# Substitutions in a nanobody against a bacterial DUF4160 domain-containing protein

Target sequence: MPEVCSFYGIKIVFYYRDHLPPHFHAIYGDDEATILIDDLALDDGWLPRRALRLVLEWAAIHQPELAQVWELARAQEPLGRIDPLE

Starting nanobody (VHH) sequence: DVQLVESGGGLVQAGGSLRLSCAASGFTDDFVASYWGRQAPGKGREWVSGISYSGRSTAYASSVKGRFTISRDNAKNTLYLQMNNLKPEDTALYYCARAGIIDTSRGLITLTHWGQGTQVTVSS

Predicted structure:
């Protein structure tokens, strides 16, 4: 399960050949949420409010990289890294 | 009654500048981030630039990096896009988007709102 970024105890991961629509997973401790890339919608799971805020804040400035990583994961290619939230 | 209202578009010659504004009002959700997108006729939407709630993080599409600057004015609840050295390929409907979080009785949800857009036309 490739991790493309981490910050403040949150891990951002993609699954290879995952189902549409384009999404990523945010993991914080035992909690996990699925976030749709295009509209930043919480699709499934949950995170504590503070963790969710940080994930969305980060995702809003990295949407093009997230879209690119989604296509790479669909093609089972190396994903690379995205810069963390500072 | 929530609103995102873009302004500042228009017709400009190549090499010129425009400053877009996006005024937000009526929101009661927990603001997270904003971004600008654009859509040229017959093409899909393109993400242009984003800014985090804190303003500490900004990012730009490679096609506009070095020419466009995103900023916010907290007192006016307004997002800006300064566009310099404009090119004909920058011609598009420019819209802002605002992402937020709201508590509901069933848990947290996320909401993204989109403005109607302001037209930018760059003549050669």
């Amino acid at each position: 399960m490739p991790e493309v970024c981490s910050f403040y105890g949150i891990k951002i991961v993609f699954y290879y050949r995952d189902h549409l629509p384009p999404h990523f997973h945010a993991i914080y401790g035992d909690d996990e949420a699925t976030i749709l890339i295009d509209d930043l919608a919480l699709d499934d799971g949950w995170l504590p409010r503070r963790a969710l805020r940080l994930v969305l804040e980060w995702a809003a400035i990295h949407q093009p990289e997230l879209a690119q990583v989604w296509e790479l994961a669909r093609a089972q290619e190396p994903l690379g890294r995205i810069d963390p939230l500072e | 009654d929530v609103q995102l209202v873009e302004s500042g578009g228009g017709l400009v010659q190549a090499g010129g500048s425009l400053r877009l504004s996006c005024a937000a009002s009526g929101f009661t959700d927990d603001f997270v981030a904003s971004y600008w997108g654009r859509q040229a006729p017959g093409k899909g939407r393109e993400w242009v630039s984003g800014i985090s709630y804190s303003g500490r993080s900004t990012a730009y599409a490679s096609s506009v990096k070095g020419r466009f600057t995103i900023s916010r004015d907290n007192a006016k609840n307004t997002l800006y896009l300064q566009m310099n050295n404009l090119k004909p390929e920058d011609t598009a409907l420019y819209y802002c988007a605002r992402a937020g979080i709201i508590d509901t009785s069933r848990g947290l949800i996320t909401l993204t709102h989109w403005g109607q857009g302001t037209q930018v036309t760059v003549s050669s």

The target site has a helical part, where charged R49, R53 and E57 lie among L52, L56, A60, I61, Q63 and P64, and a loop part comprising D39, L40, A41, L42 and L47. Numbering is sequential along each chain and follows no antibody scheme. All structures are predicted, and the binding outcomes are computed from them rather than measured.

Each step modifies the incumbent, the best design so far, and is compared with it.

## Step 1: S54->L

Q: What does leucine do in place of serine at this CDR2 position?

A: It is predicted to be neutral, and the starting design stays. Neither residue holds a consistent contact with the target. Binder D30 loses its salt bridge to target R53, and binder T110 its hydrogen bond to target L40, without evident cost.

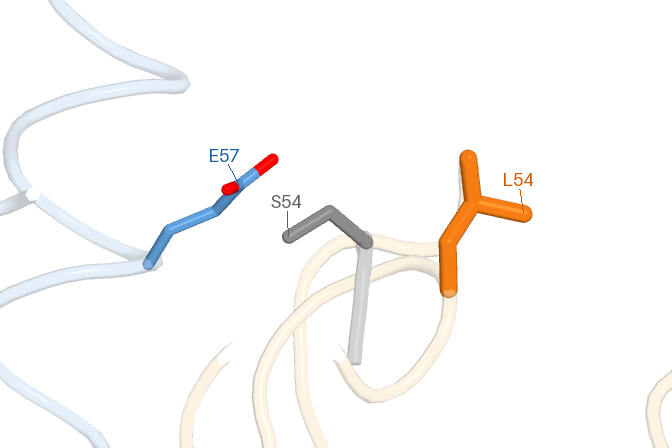
S54->L near target E57, with the old side chain gray, the new one orange and target residues blue. In every panel, a dashed line is a polar contact in that particular model; the text follows the consensus of the predictions, so the two can differ.

## Step 2: T58->A

Q: Does trimming this CDR2 threonine to alanine matter?

A: Predicted affinity is about the same, so the incumbent stands. Neither residue engages the target steadily, which suggests that the hydroxyl and methyl groups removed contribute little.

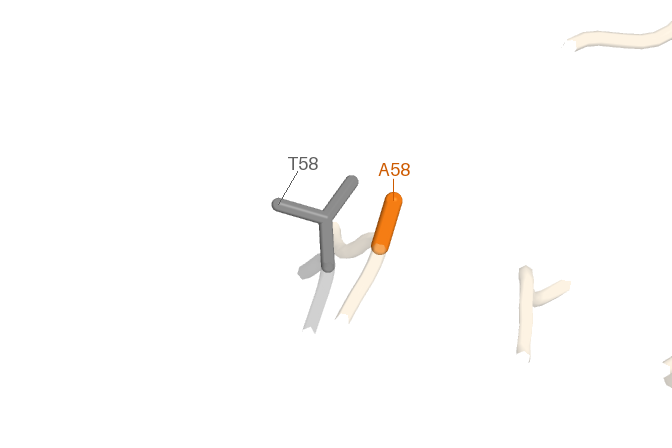
T58->A, with no target residue close enough to be drawn.

## Step 3: L108->F and T110->R

Q: How does CDR3 fare with phenylalanine and arginine here?

A: The pair is predicted to be deleterious and is dropped. In the incumbent, L108 rests against target R49 and L52, while T110 hydrogen-bonds to the backbone of target L40 and L42 and contacts L52 and L56. The variant cannot be placed reliably. Larger side chains may crowd this junction of loop and helix, but either substitution could be responsible.

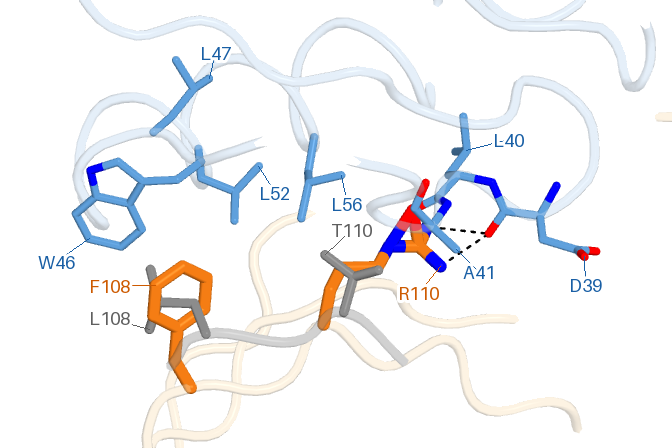
L108->F and T110->R, with target residues including L40, A41, L52 and L56.

## Step 4: G50->L

Q: What follows when this CDR2 glycine becomes leucine?

A: A large predicted loss follows, and glycine stays. Binder G50 only grazes target A60 and I61, and the leucine variant has no dependable binding geometry. A plausible inference is that the helix passes too close to leave room for a side chain as large as leucine.

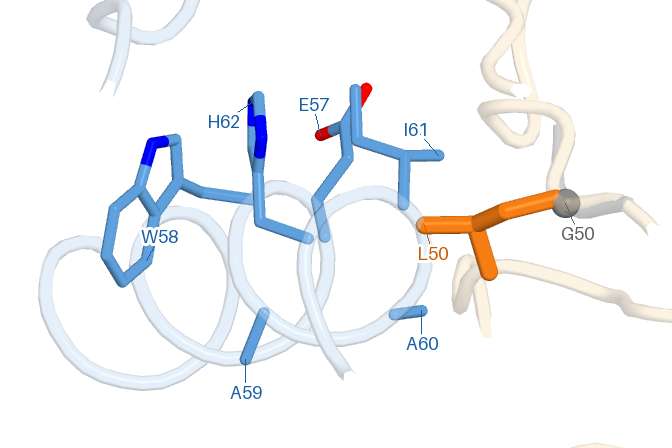
G50->L laid onto the incumbent's pose, beside target E57 through H62.

## Step 5: T110->K

Q: How does lysine compare with threonine at this CDR3 position?

A: The variant is predicted to bind worse and is set aside. Its placement on the target is uncertain. A long, charged lysine probably cannot reproduce the short hydroxyl's bonds to the backbone of target L40 and L42, and may sit poorly beside target L52 and L56.

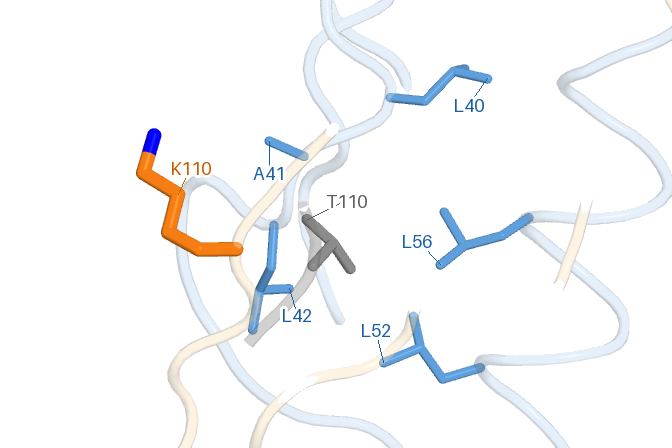
T110->K with target L40, A41, L42, L52 and L56.

## Step 6: V32->I and I51->L

Q: What comes of these aliphatic exchanges in CDR1 and CDR2?

A: Together they are predicted to be neutral, and neither is kept. Binder residue 32 still lies against target L56 and E57, and residue 51 still brushes target I61. Binder Y53 and S57 gain hydrogen bonds to target E57 and E86 respectively, while binder Y35 loses target Q63 and binder W47 loses target A60 and I61. These shifts may cancel.

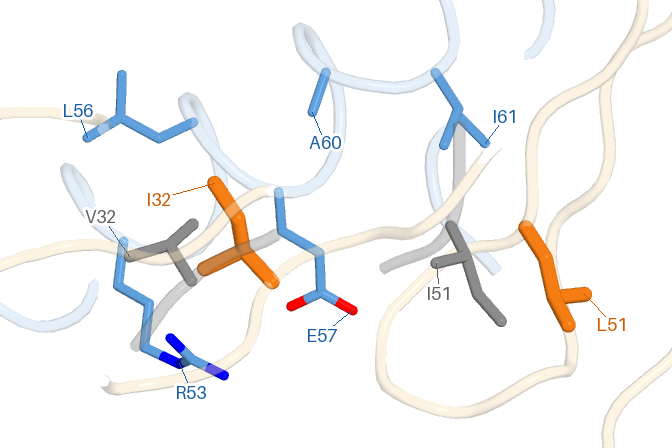
V32->I and I51->L with target R53, L56, E57, A60 and I61.

## Step 7: F31->M and I101->T

Q: What is the effect of methionine in CDR1 combined with threonine in CDR3?

A: Predicted affinity is far lower, and the incumbent remains. Binder F31 makes a backbone hydrogen bond to target R53, and binder I101 nestles against target L52, R53 and L56. No reliable arrangement emerges for the variant. A smaller, polar threonine would plausibly suit that leucine patch poorly, though the pair does not isolate its effect.

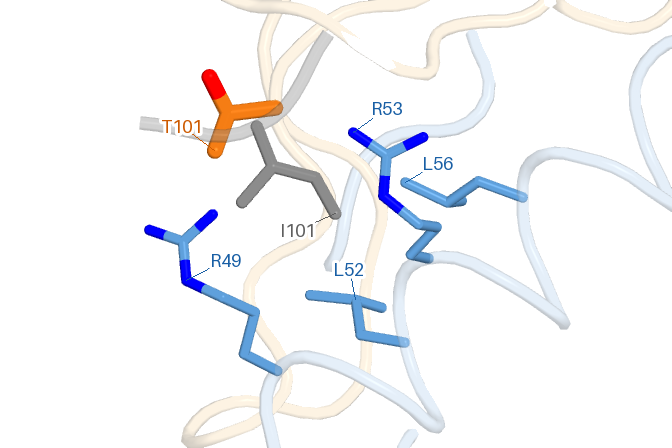
I101->T laid onto the incumbent's pose, with target R49, L52, R53 and L56.

## Step 8: S54->T

Q: Does adding a methyl group to this CDR2 serine make a difference?

A: The design is predicted to bind about as well, and serine stays. Like serine and leucine, threonine finds no lasting target partner here. Binder W47 gains a hydrogen bond to target Q63 with no clear benefit.

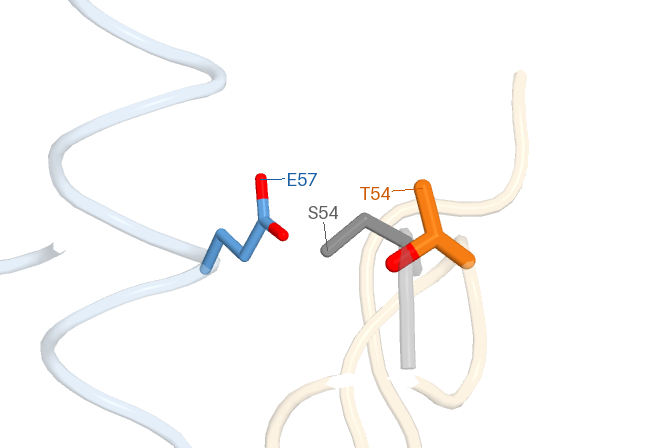
S54->T near target E57.

## Step 9: A33->N

Q: What happens when this CDR1 alanine becomes asparagine?

A: The modelled interface deteriorates, so alanine is retained. Binder A33 lies at the edge of contact with target E57 and A60, whereas the variant's position is unresolved. The larger, polar amide may lack either room or a hydrogen-bonding partner against the helix.

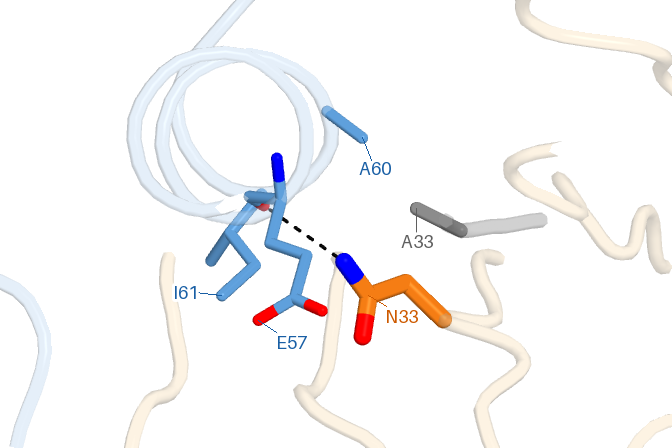
A33->N with target E57, A60 and I61.

## Step 10: F31->E

Q: How does an acidic side chain compare with an aromatic one at this CDR1 position?

A: Glutamate is predicted to be beneficial and enters the incumbent. The backbone hydrogen bond to target R53 persists. Nearby, binder V32 gains contact with target R53, binder Y35 with target L40, and binder I101 trades target L56 for R49. The salt bridge from binder D30 to target R53 and the hydrogen bond from binder T110 to target L40 disappear.

These mixed changes do not clearly explain the gain. Negative charge may complement target R49 and R53 at a distance, although E31 forms no salt bridge.

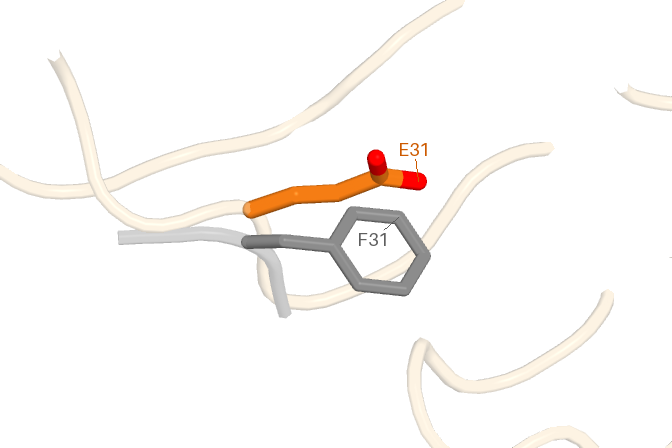
F31->E, with no target residue near enough to be drawn.

## Step 11: D103->Y

Q: What does tyrosine do in place of this CDR3 aspartate?

A: It brings a predicted loss and is discarded. Binder D103 forms a salt bridge with target R49, while tyrosine merely leans on that arginine. Binder Y35, I101 and T110 also lose packing against target L40, R49 and L42 respectively. Aromatic contact appears to be a poor replacement for the charge pair.

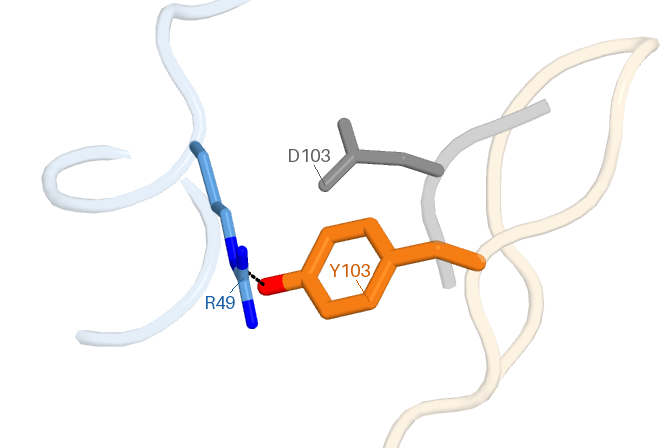
D103->Y beside target R49.

## Step 12: T110->S

Q: What results from removing the methyl group of this CDR3 threonine?

A: Predicted affinity is higher, and S110 is carried forward. In the incumbent, T110 touches target L42 and hydrogen-bonds to its backbone. Serine gives up that packing but bonds to the backbone of both L40 and L42, while binder Y35 loses contact with target L40. The unbranched side chain may let the hydroxyl align better with the loop, a reading consistent with the loss seen for lysine.

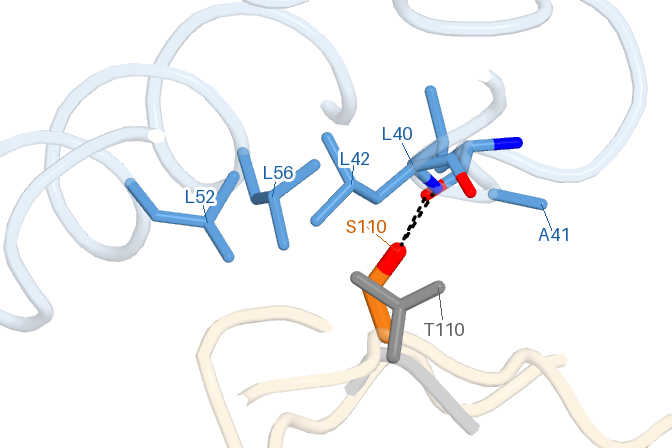
T110->S with target L40, A41, L42, L52 and L56.

## Step 13: V32->Y

Q: How does the design respond to tyrosine at this CDR1 position?

A: It is predicted to bind worse, so valine stays. Binder V32 sits against target R53 and L56, whereas tyrosine only skims target E57. Binder D30 loses its salt bridge to target R49 and binder S52 its contact with target E57, though binder A33 and A99 gain target E57 and L40 respectively. Since isoleucine was tolerated in step 6, this spot seems to fit a compact aliphatic group better than a large ring.

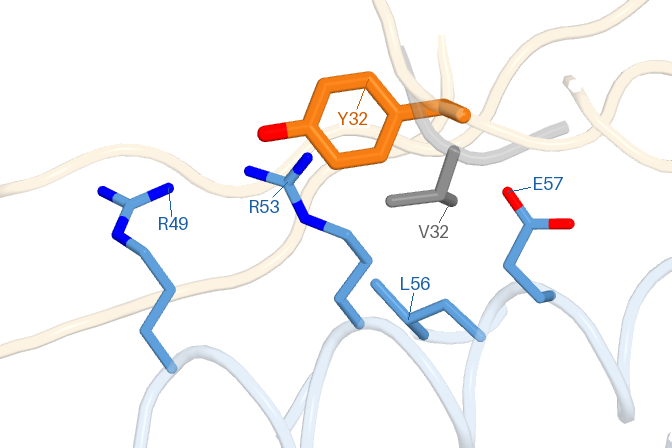
V32->Y with target R49, R53, L56 and E57.

## Step 14: S52->I and R56->S

Q: What do isoleucine and serine do together in CDR2?

A: The modelled interface improves, and both join the incumbent. Binder I52 contacts target E57, as serine did, and binder V32 now reaches E57 too. Binder position 56 has no stable target contact before or after. Isoleucine may cover more of the helix, or removing arginine may ease repulsion from the site's arginines. The effects cannot be separated here.

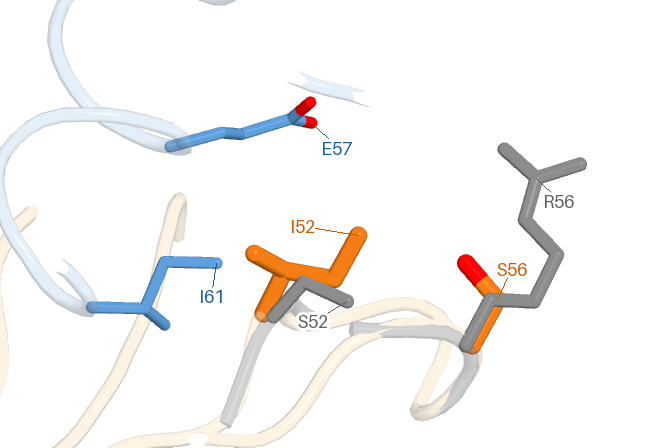
S52->I and R56->S with target E57 and I61.

## Step 15: G50->A and A99->L

Q: What happens when these CDR2 and CDR3 residues both grow?

A: The pair gives a predicted gain and is kept. Binder A99 hardly reaches target L40, but leucine settles against both L40 and L56, spanning loop and helix. Binder A50, like glycine, only brushes target A60 and I61. Binder D30 regains its salt bridge to target R53 and binder I101 its contact with target L56, while binder Y35 loses target Q63 and binder W47 loses target A60 and I61.

The added hydrophobic packing is a plausible cause, but neither substitution is tested alone. Position 50 apparently accommodates a methyl group, despite the result with leucine.

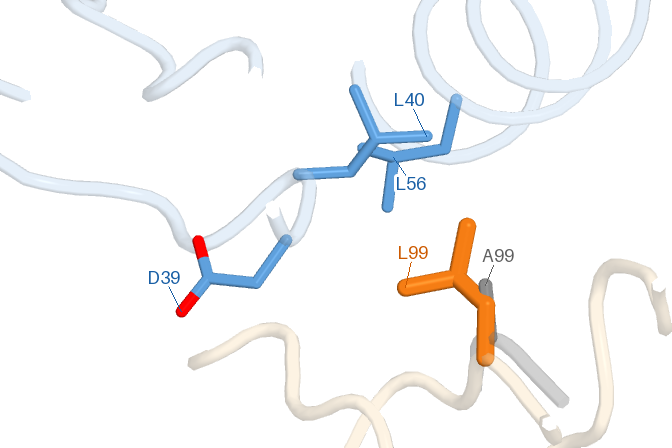
A99->L with target D39, L40 and L56.

## Step 16: D103->E

Q: Does the length of this acidic CDR3 side chain matter?

A: The substitution is predicted to be neutral, and aspartate stays. Glutamate preserves the salt bridge to target R49. Taken with the tyrosine result, this suggests that charge matters more than exact reach.

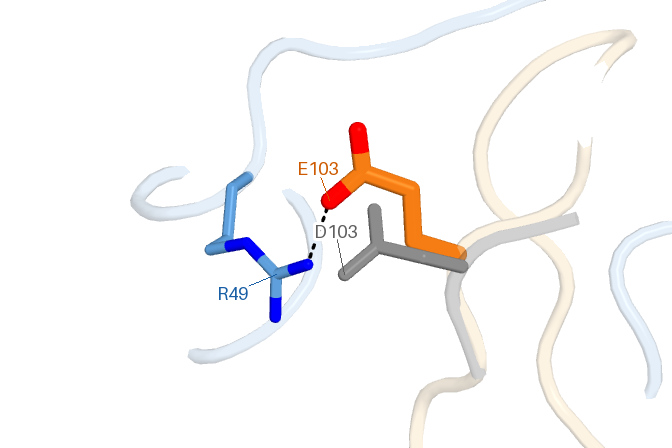
D103->E beside target R49.

## Step 17: T58->A and R106->G

Q: What follows from smaller residues at these CDR2 and CDR3 positions?

A: Predicted affinity is essentially unchanged, and neither is adopted. Binder residue 58 has only a glancing contact with target I61 in either form, and binder residue 106 has no steady partner, so there seems to be little to lose.

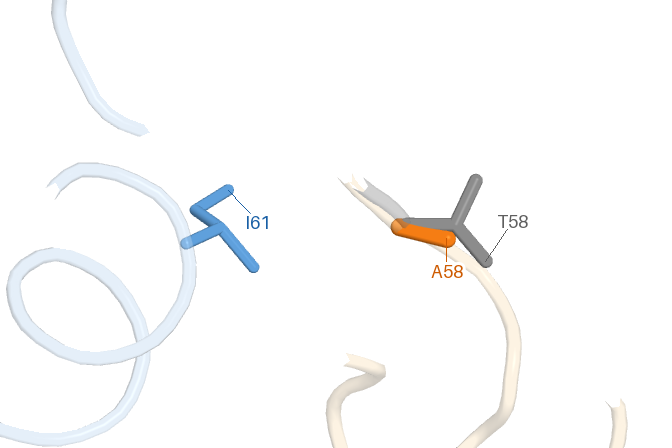
T58->A near target I61.

## Step 18: T58->A and G100->A

Q: How does alanine fare at both of these positions in CDR2 and CDR3?

A: There is no clear predicted gain or loss, and the incumbent holds. Binder residue 58 loses its faint contact with target I61, while binder W47 gains packing there. Binder residue 100 makes no sustained target contact as glycine or alanine.

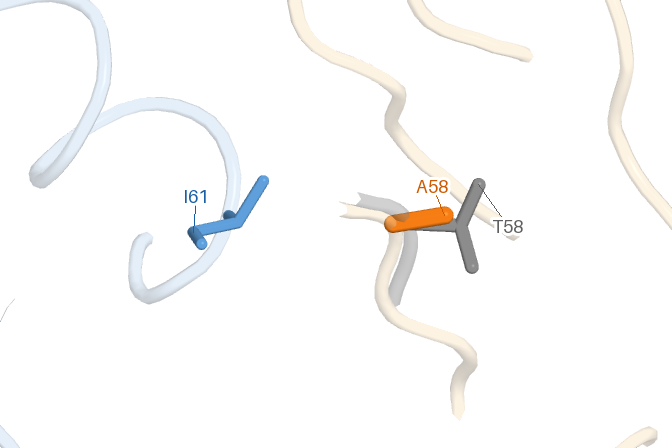
T58->A with target I61.

## The resulting design

The best design comes from step 15 and is predicted to bind far better than the start. It carries F31->E, G50->A, S52->I, R56->S, A99->L and T110->S, and its interface is modelled with confidence.

Final sequence: DVQLVESGGGLVQAGGSLRLSCAASGFTDDEVASYWGRQAPGKGREWVSAIIYSGSSTAYASSVKGRFTISRDNAKNTLYLQMNNLKPEDTALYYCARLGIIDTSRGLISLTHWGQGTQVTVSS

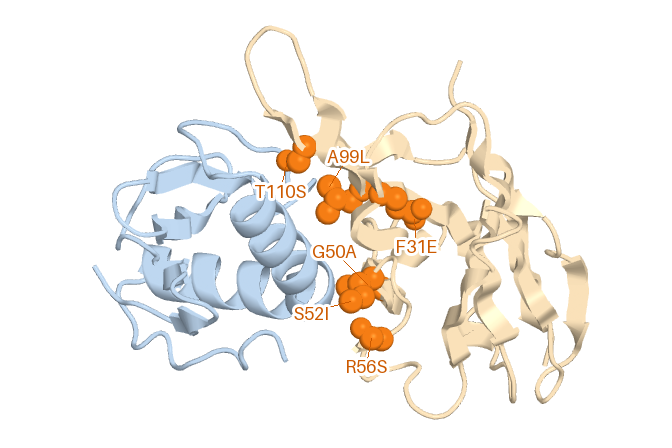
The whole final complex, with the target pale blue, the binder pale orange and side chains that differ from the start as orange spheres.

## What this target wants from a binder

The predictions favor acidic residues near target R49 and R53. Binder D30 pairs with both, position 103 pairs with R49 as either aspartate or glutamate, and glutamate is preferred to phenylalanine at position 31.

They also favor aliphatic side chains over target L40, L52 and L56, supplied by binder V32, L99, I101 and L108. Further along the helix, binder I52, S57 and A59 meet target I61, binder Y35 meets target A60, and framework W47 covers target Q63 and P64. The support for I52 and L99 comes from paired substitutions.

At the target loop, the modelled preference is for small hydroxyl residues that bond to backbone: binder S110 to target L40 and L42, alongside the unvaried binder T112 to target D39.

On the binder, the predictions argue against tyrosine at 32 or 103, asparagine at 33, leucine at 50, long basic side chains at 110 and, less certainly, threonine at 101. The substitutions tried at 54, 58, 100 and 106, which have little or no target contact, leave predicted binding about the same.